# Supplementary Note: Successive Changes to a Nanobody Against a Defective in Cullin Neddylation Protein

The target was a defective in cullin neddylation protein from Helotiales, and the binder was a nanobody. Residues are numbered sequentially along each chain.

Target sequence: MPPNGQQRSMLNEFMQITGVSERNALKILKSAGWKLETACDSFFQGNGTPAQAKEKESLTRLFESYRTSNDDADMVGVDGTMKYFGDDLGINLEGVEFLIPCEIIQVPSIGEMTKDGFVEGWKNLGLDTLPKQKEYISKAKDSLSTDVDLFKRVYKHTFVCAREKGQKALSLELASVYWELLFNSPGRTWKTGSTDWIKLWLEFLGQNWKKSVNKDLWNQTYQFHAKTVEDESLSFWTEDSAWPSVIDEFVAWVKKNRGDSEEVGETMETD

Starting nanobody sequence: EVQLVESGGGLVQAGGSLRLSCVASGINIKTNLMAWYRQPPGNERDWVATIFFFITRYADSVKGRFTVSRDNAKNTLYLQMNSLEPEDTATYYCWDEARDIWGQGTLVTVSS

The predicted pose of the binder on its target:
Amino acid sequence: MPPNGQQRSMLNEFMQITGVSERNALKILKSAGWKLETACDSFFQGNGTPAQAKEKESLTRLFESYRTSNDDADMVGVDGTMKYFGDDLGINLEGVEFLIPCEIIQVPSIGEMTKDGFVEGWKNLGLDTLPKQKEYISKAKDSLSTDVDLFKRVYKHTFVCAREKGQKALSLELASVYWELLFNSPGRTWKTGSTDWIKLWLEFLGQNWKKSVNKDLWNQTYQFHAKTVEDESLSFWTEDSAWPSVIDEFVAWVKKNRGDSEEVGETMETD
Amino acid sequence: EVQLVESGGGLVQAGGSLRLSCVASGINIKTNLMAWYRQPPGNERDWVATIFFFITRYADSVKGRFTVSRDNAKNTLYLQMNSLEPEDTATYYCWDEARDIWGQGTLVTVSS
Repeated sequence: MPPNGQQRSMLNEFMQITGVSERNALKILKSAGWKLETACDSFFQGNGTPAQAKEKESLTRLFESYRTSNDDADMVGVDGTMKYFGDDLGINLEGVEFLIPCEIIQVPSIGEMTKDGFVEGWKNLGLDTLPKQKEYISKAKDSLSTDVDLFKRVYKHTFVCAREKGQKALSLELASVYWELLFNSPGRTWKTGSTDWIKLWLEFLGQNWKKSVNKDLWNQTYQFHAKTVEDESLSFWTEDSAWPSVIDEFVAWVKKNRGDSEEVGETMETD
Repeated sequence: EVQLVESGGGLVQAGGSLRLSCVASGINIKTNLMAWYRQPPGNERDWVATIFFFITRYADSVKGRFTVSRDNAKNTLYLQMNSLEPEDTATYYCWDEARDIWGQGTLVTVSS
């Protein structure tokens, strides 16, 4: 049925506001009962097509099935979250893989999930049922160590959800938990030829560092890891490098230990 | 009002076992990072073990011998210590990371 004169005018206005094609604009406006404000609200909230509306409805029902009477409004607490991740998604809660759905649904704090994060996160992937989600998680788990983009997204969101609410940094102890998970199998192993970097990093921090871990240090540790993979000798590092001071101290500590290794390395020329 | 109280320390022969408890009051430990530290006589506190949700971490010196766990219903943290060695002699402390609070400690003495 073609739009009448008033509907045609609204269609053109909606297209101008949103930039969508006429075909999609028609679908959205029809779904909104030809009410421009309703259509705009729906579009900017991600409910623009009938398929997206159905996905949102399906995901909302799934989310609500995990709520308990003790949960805050539009939240699922620890019990429901762990049931969803462990029992229904089949995730090993003792390993790194639980951080994957944390990134997908943008959990704000470990052990919680929000309705908006859950619904929008899965909707963006088109994964509106538990079997689809489970299959996706299984594939993502197998790819975590090799898919650079996946690992980076998970790594960056880990800092976000690991912080205490209202805090801008992680304690060293929390950061150490997550670094150990992320940089060992089935995460991305941080070992090169003769160097077990993650073991050395955590050993150095435990012995020599007392400060919290801010976002810059968290992100720069990933960059430093990438550089060590390219160059185990640390020749990329100079006194003028713009690393956080803890990384400069770690490099000095490693080089001091390799002073002994250089003596051993001279011997190892005959080995 | 908020406190951690350790218990279960004592004198034990090498090769023996002890179970330490840390009862928390005024805080809920279910979602917190909790840890055990130990302070050998005349030395700094050394990290022993950490528990956070289902994740545990251990110092290399205690791996395979010590197990950290908790009972959320009793709001209590545990450290099961097996195959004890004289080097394990220390005052053991539990720690709540979120509030940065420590217990008073419980002394473990391992005799040869």

Every structure and every verdict on binding below was computed from a modelled interface; none was measured.

## 1. F52H/I55L

Annotation for F52H/I55L, two changes in CDR2 of the starting nanobody: probably a far better binder. The variant became the current lead. F52 had rested against the target's I110, L174 and Y178. H52 gave up I110 but kept L174 and Y178, and it added a hydrogen bond to Y178. L55 held the apolar ground that I55 had covered around V177 and L181, stayed against E94 and F98, and also reached Y178. The new hydrogen bond, which a phenylalanine side chain could not form, may explain part of the gain. The two changes were made together, so their shares cannot be separated.

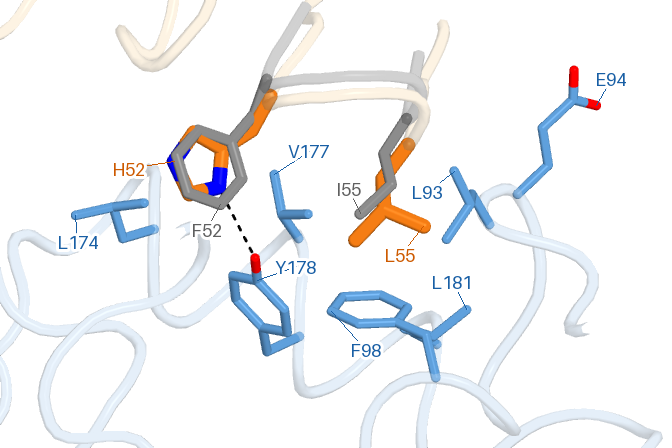
Close-up of F52H and I55L, with old side chains in gray, new ones in orange, and target residues L93, E94, F98, L174, V177, Y178 and L181 in blue. In every panel, a dashed line is a polar contact in that particular model; the text counts only contacts that most of the models share.

## 2. F53M/F54V

Our model suggests that F53M/F54V, a pair of neighboring CDR2 changes, severely hinders recognition of the target. The current lead was retained. F53 had lain against the target's M82, I110 and G111; M53 kept the first two but lost G111. F54 had covered M82, L93 and E94, and the shorter V54 no longer reached M82. Both changes replaced a broad aromatic ring with a smaller or more flexible apolar side chain, and the lost ring surface probably contributed. The model does not show which position mattered more.

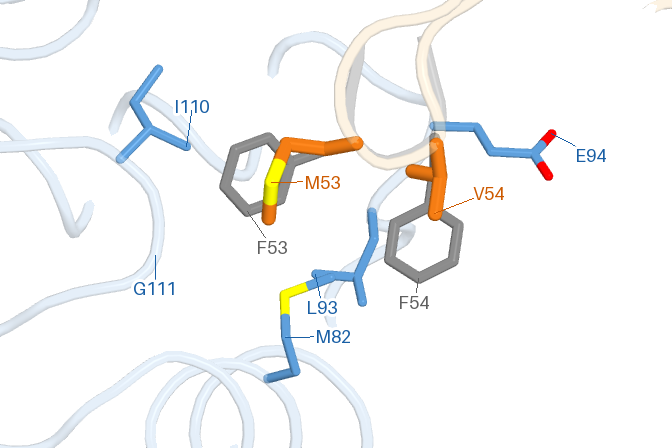
Close-up of F53M and F54V beside target residues M82, L93, E94, I110 and G111.

## 3. K30R/N32D/A98F

Checked in silico, K30R/N32D/A98F, with two changes in CDR1 and one in CDR3, looks like a binder upgrade. The predicted gain was plain, and all three changes were carried into the current lead. R30 did what K30 had done, lying against the target's V78 and forming a salt bridge with D79. Position 32 had no steady contact with the target either as asparagine or as aspartate. The visible difference was at position 98, where A98 had made only slight contact with E164 and F98 lay against both E164 and L174. That added contact is suggestive, but the variant does not isolate it from the other two changes.

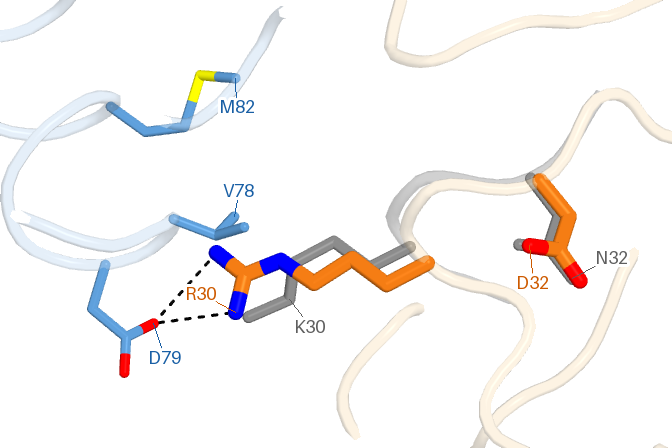
Close-up of K30R and N32D beside target residues V78, D79 and M82.

## 4. F54S/L55K/F98A

As a result of F54S/L55K/F98A, predicted affinity toward the target is largely lost. The current lead stood. S54 still touched the target's L93 and E94, but with a much smaller, polar side chain than F54. K55 kept E94, Y178 and L181, gained F98 and a hydrogen bond to the backbone of L93, and lost V177. A98 returned to the slight contact with E164 seen before F98 was introduced. The new hydrogen bond evidently did not rescue the variant, perhaps because apolar surface had been given up in CDR2. The three changes cannot be ranked against each other.

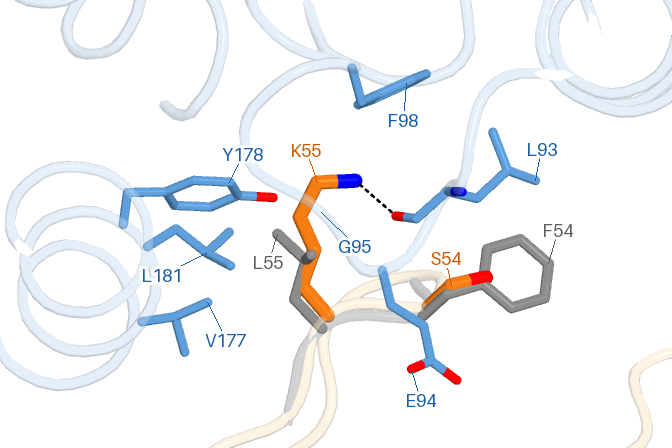
Close-up of F54S and L55K beside target residues L93, E94, G95, F98, V177, Y178 and L181.

## 5. T50V/L55D

Annotation for T50V/L55D, both in CDR2: probably a far worse binder. The current lead was unchanged. T50 had only grazed the target's V177, whereas L55 had been surrounded by E94, V177, Y178 and L181. The model did not settle on a trustworthy placement for the variant, so no new contacts can be compared. A plausible cause is charge: D55 would bring a negative side chain to a largely apolar spot that also contains the negative E94.

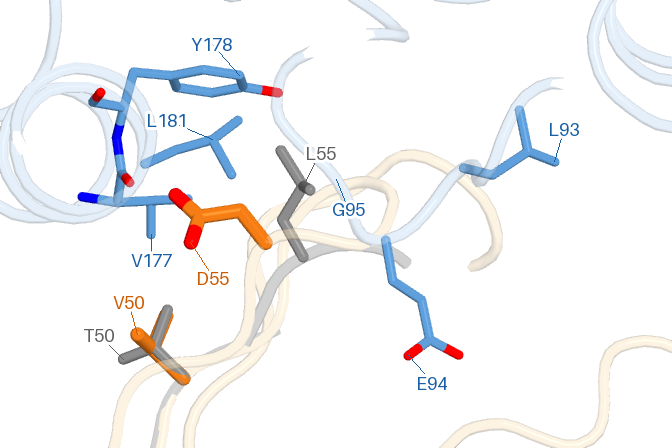
Close-up of T50V and L55D, laid onto the earlier design's pose, beside target residues L93, E94, G95, V177, Y178 and L181.

## 6. L33Y/F98L

Our model suggests that L33Y/F98L, one change in CDR1 and one in CDR3, strongly hinders recognition of the target. The current lead was kept. L33 had sat against the target's E173 and L174, and F98 against E164 and L174, so both changes altered the surroundings of L174. The variant's placement was too uncertain for its contacts to be read. Tyrosine is larger and more polar than leucine and may have fitted poorly at position 33, but the effect of F98L cannot be separated from it.

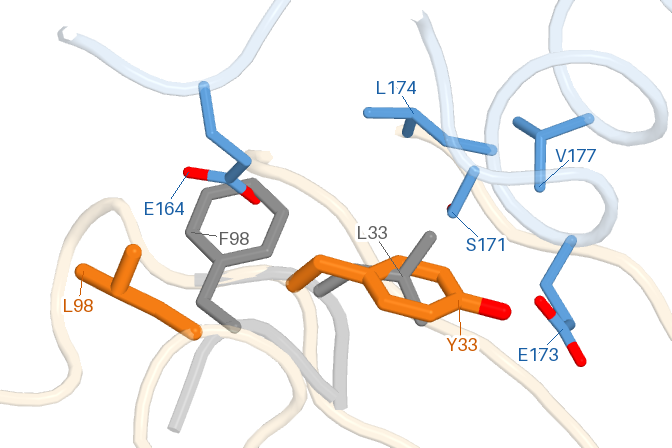
Close-up of L33Y and F98L beside target residues E164, S171, E173, L174 and V177.

## 7. R30P/H52N

Checked in silico, R30P/H52N looks like a steep binder downgrade, and the current lead remained in place. N52 reproduced the listed contacts of H52, touching the target's L174 and Y178 and keeping the hydrogen bond to Y178. P30 still touched V78 but lost the salt bridge with D79. Proline carries no side-chain charge, so the missing salt bridge is the likeliest explanation the contacts offer. Elsewhere, binder F54 gained M82 while F53 lost G111. A contribution from H52N cannot be excluded.

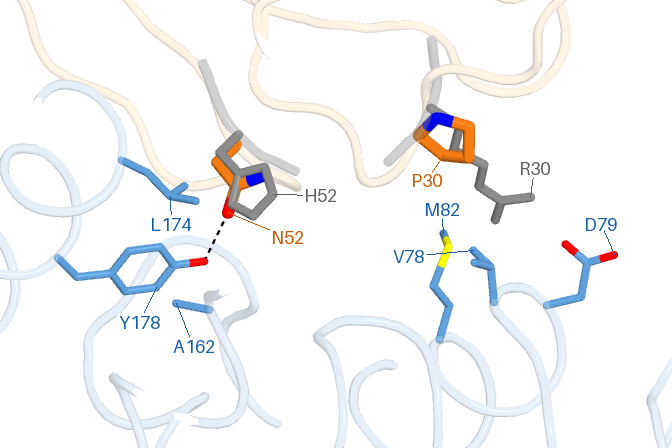
Close-up of R30P and H52N beside target residues V78, D79, M82, A162, L174 and Y178.

## 8. F54G/E97D/F98L

As a result of F54G/E97D/F98L, predicted affinity toward the target is largely lost, and the current lead carried on. G54 has no side chain to replace the phenylalanine ring, and only a faint contact with the target's L93 and E94 was left. D97 behaved like E97, with a hydrogen bond to S171 and an unfavorable closeness to the like-charged E173. L98 kept E164 but lost L174, and binder F53 lost G111. The emptied space at position 54 was the most obvious defect, though the changes were not tested apart.

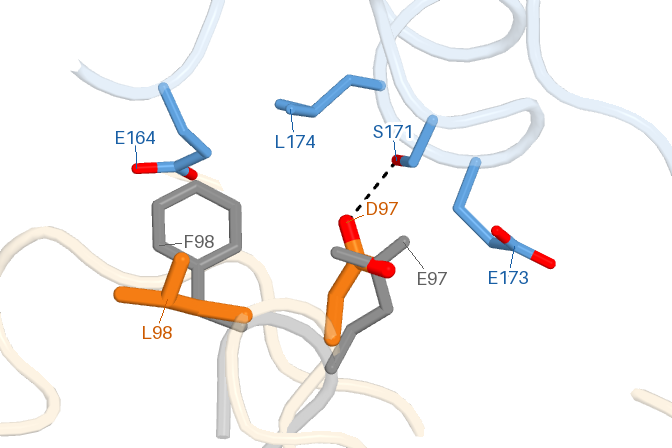
Close-up of E97D and F98L beside target residues E164, S171, E173 and L174.

## 9. R30K/F54I

Annotation for R30K/F54I: probably a far worse binder. The current lead was not replaced. K30 kept both the contact with the target's V78 and the salt bridge with D79, and I54 still lay against L93 and E94, as F54 had. The listed contacts therefore do not explain the result. Isoleucine is apolar but lacks an aromatic ring, so the lost ring at position 54 is a possible cause, offered cautiously because R30K came with it.

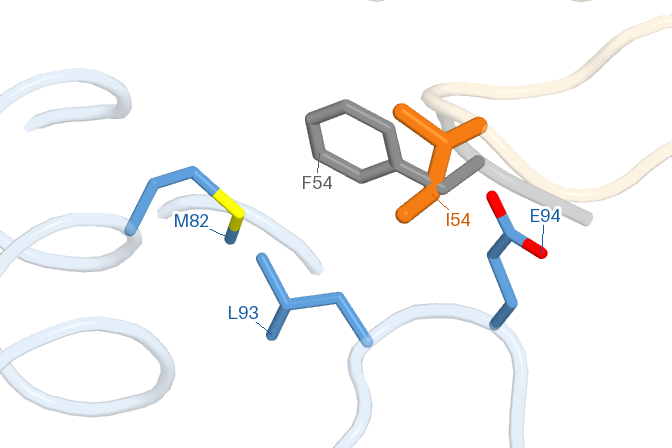
Close-up of F54I beside target residues M82, L93 and E94.

## 10. F53L/E97D/F98I

Our model suggests that F53L/E97D/F98I greatly hinders recognition of the target. The current lead held. L53 kept the target's I110 but lost M82 and G111, which F53 had also covered. D97 again preserved the hydrogen bond to S171 and the like-charge closeness to E173. I98 stayed against E164 but no longer reached L174. Leucine is smaller than phenylalanine, and the reduced coverage at position 53 may have weakened the interface, with position 98 as a possible second source.

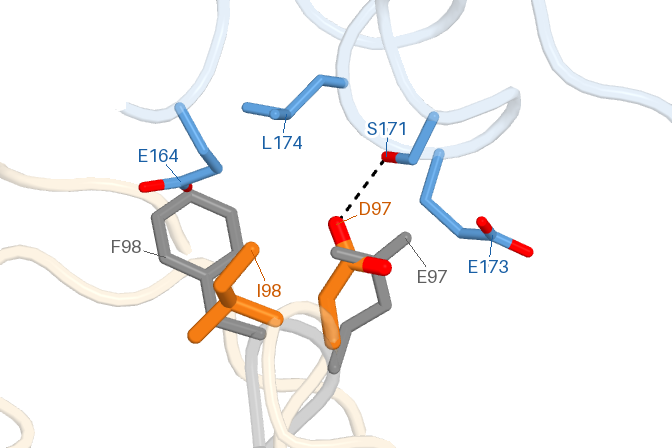
Close-up of E97D and F98I beside target residues E164, S171, E173 and L174.

## 11. L55W/E97S

Checked in silico, L55W/E97S looks like a severe binder downgrade, leaving the current lead as it was. W55 kept the target's E94, Y178 and L181, added F98, I110 and a hydrogen bond to the backbone of E94, and lost V177. Binder F54 also gained M82. S97, by contrast, lost the hydrogen bond to S171 and was left with marginal contact there and at E173. Losing that hydrogen bond may have outweighed the extra contacts, even though S97 also removed a negative charge from beside E173. The misfit of a bulky tryptophan remains an alternative.

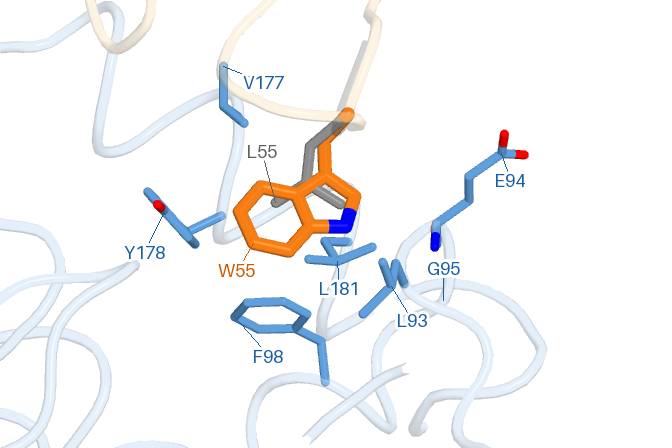
Close-up of L55W beside target residues L93, E94, G95, F98, V177, Y178 and L181.

## 12. L33R/L55K/E97Y

As a result of L33R/L55K/E97Y, which touched all three CDRs, predicted affinity toward the target is largely lost. The current lead persisted. L33 had rested on the target's E173 and L174, L55 on the patch formed by E94, V177, Y178 and L181, and E97 had hydrogen-bonded to S171. The model gave no dependable placement for the replacements. R33 and K55 would carry positive charge toward acidic target residues, yet that possible attraction did not save the variant. Loss of apolar character at the two leucine positions is a reasonable but unproven explanation.

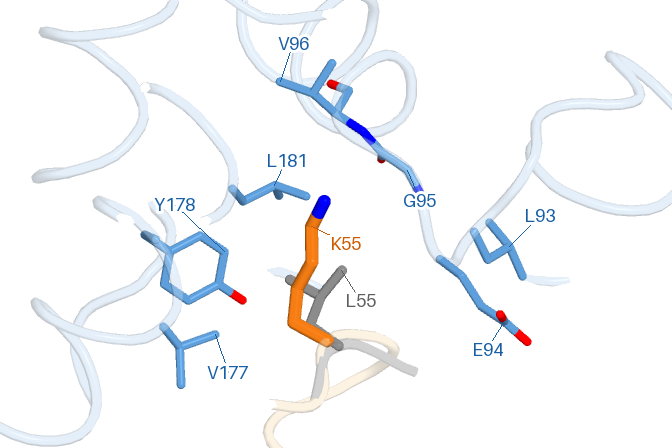
Close-up of L55K, laid onto the earlier design's pose, beside target residues L93, E94, G95, V96, V177, Y178 and L181.

## 13. N28D/F98A

Annotation for N28D/F98A: probably a neutral change. With no predicted advantage, it did not displace the current lead. Position 28 had no steady contact with the target before or after. A98 lost L174 and kept only a slight touch on E164. Elsewhere, binder T31 gained V78 and F54 gained M82, while D32 came close to the like-charged E164. The new apolar contacts may have offset the loss at position 98. The result also suggests that F98 was not indispensable, unless N28D masked a cost.

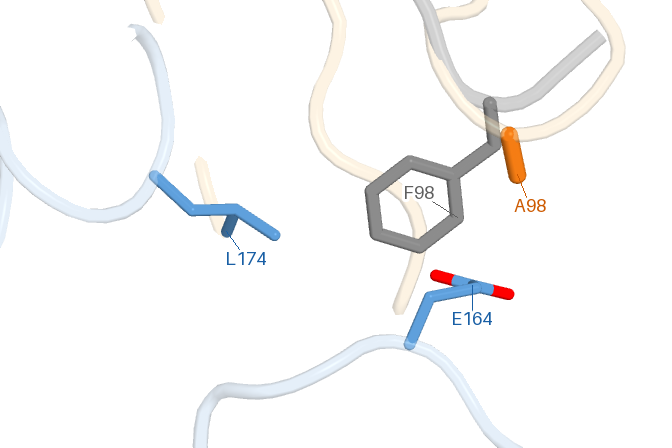
Close-up of F98A beside target residues E164 and L174.

## 14. L33I/F54D/L55V

Our model suggests that L33I/F54D/L55V strongly hinders recognition of the target. The current lead was undisturbed. L33I and L55V were conservative changes from one apolar side chain to another, whereas F54D replaced an aromatic ring with a negative charge. F54 had lain against the target's L93 and E94, so D54 would probably meet repulsion from E94. The variant had no reliable modelled placement, and the milder changes cannot be cleared of blame.

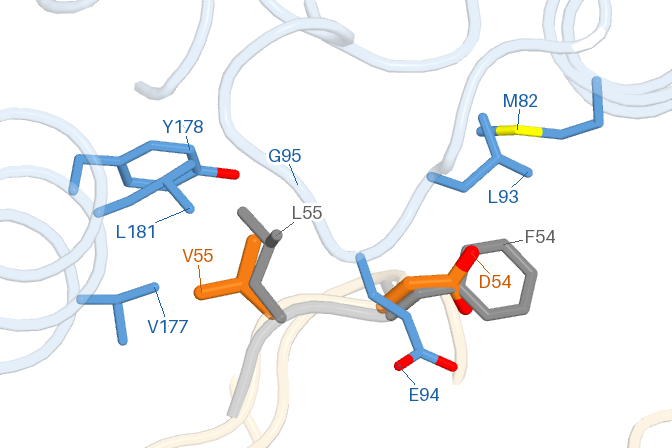
Close-up of F54D and L55V, laid onto the earlier design's pose, beside target residues M82, L93, E94, G95, V177, Y178 and L181.

## 15. H52M/L55S

Checked in silico, H52M/L55S looks like a marked binder downgrade, and the current lead was again retained. H52 had touched the target's L174 and Y178 and hydrogen-bonded to Y178, while L55 had filled the neighboring apolar patch. No clear placement emerged for M52 or S55. Methionine is poorly suited to replacing the histidine's hydrogen bond, and serine is too small and polar to replace the leucine's apolar bulk. Either loss, or both, could underlie the prediction.

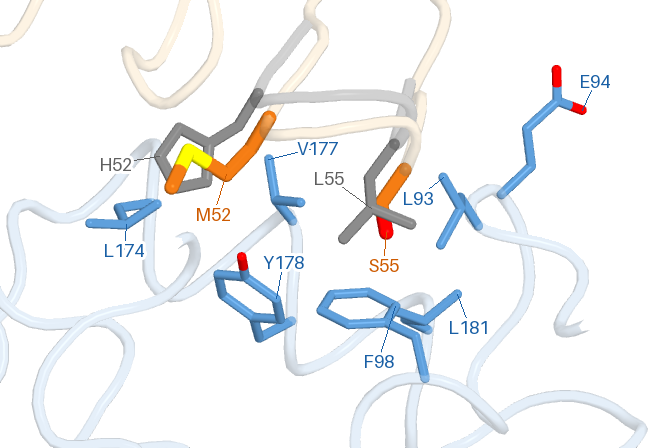
Close-up of H52M and L55S beside target residues L93, E94, F98, L174, V177, Y178 and L181.

## Overall best design

The best design overall was the variant from section 3, which combined F52H/I55L with K30R/N32D/A98F. It was predicted to be a far better binder than the starting nanobody.

Final nanobody sequence: EVQLVESGGGLVQAGGSLRLSCVASGINIRTDLMAWYRQPPGNERDWVATIHFFLTRYADSVKGRFTVSRDNAKNTLYLQMNSLEPEDTATYYCWDEFRDIWGQGTLVTVSS

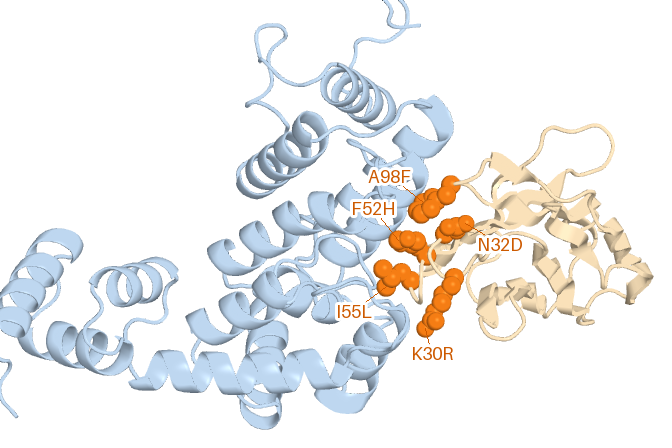
The whole final complex, with the target in pale blue, the binder in pale orange, and the side chains that differ from the start shown as orange spheres.

## What this target wants from a binder

The predictions favor a CDR2 that is mostly apolar, with polar groups at a few defined points. Binder positions 53 and 54 appear to need phenylalanine, against the target's M82, I110 and G111 and against L93 and E94, respectively. Every smaller or polar replacement tried there was predicted to be far worse, though always alongside another change. Position 55 favors leucine, which suits the patch around V177, Y178 and L181. Charged, small polar, bulky aromatic and shorter apolar substitutes all appeared in losing combinations. Histidine is the best-supported choice at position 52, where it can hydrogen-bond to Y178; asparagine made the same contacts, but only in a variant that had also lost a salt bridge.

In CDR1, position 30 favors a positive side chain to pair with D79. Lysine and arginine both did so, and proline could not. Leucine is the safest choice at position 33, beside E173 and L174, although none of its replacements was tested alone.

In CDR3, glutamate at position 97 is favored for its hydrogen bond to S171, despite the nearby like charge of E173. Aspartate kept that bond, but its own effect remains unresolved. Position 98 seems more forgiving, since phenylalanine and alanine gave similar predictions in the late comparison. W95, against E173, and R57, which forms a salt bridge with E180, were part of the final interface but were never varied, so their importance is untested.

The clearest things to avoid are shrinking the aromatic pair at 53 and 54, placing negative charge near E94, and giving up the positive charge at 30. A new hydrogen bond or a few added contacts should not be assumed to repay such losses.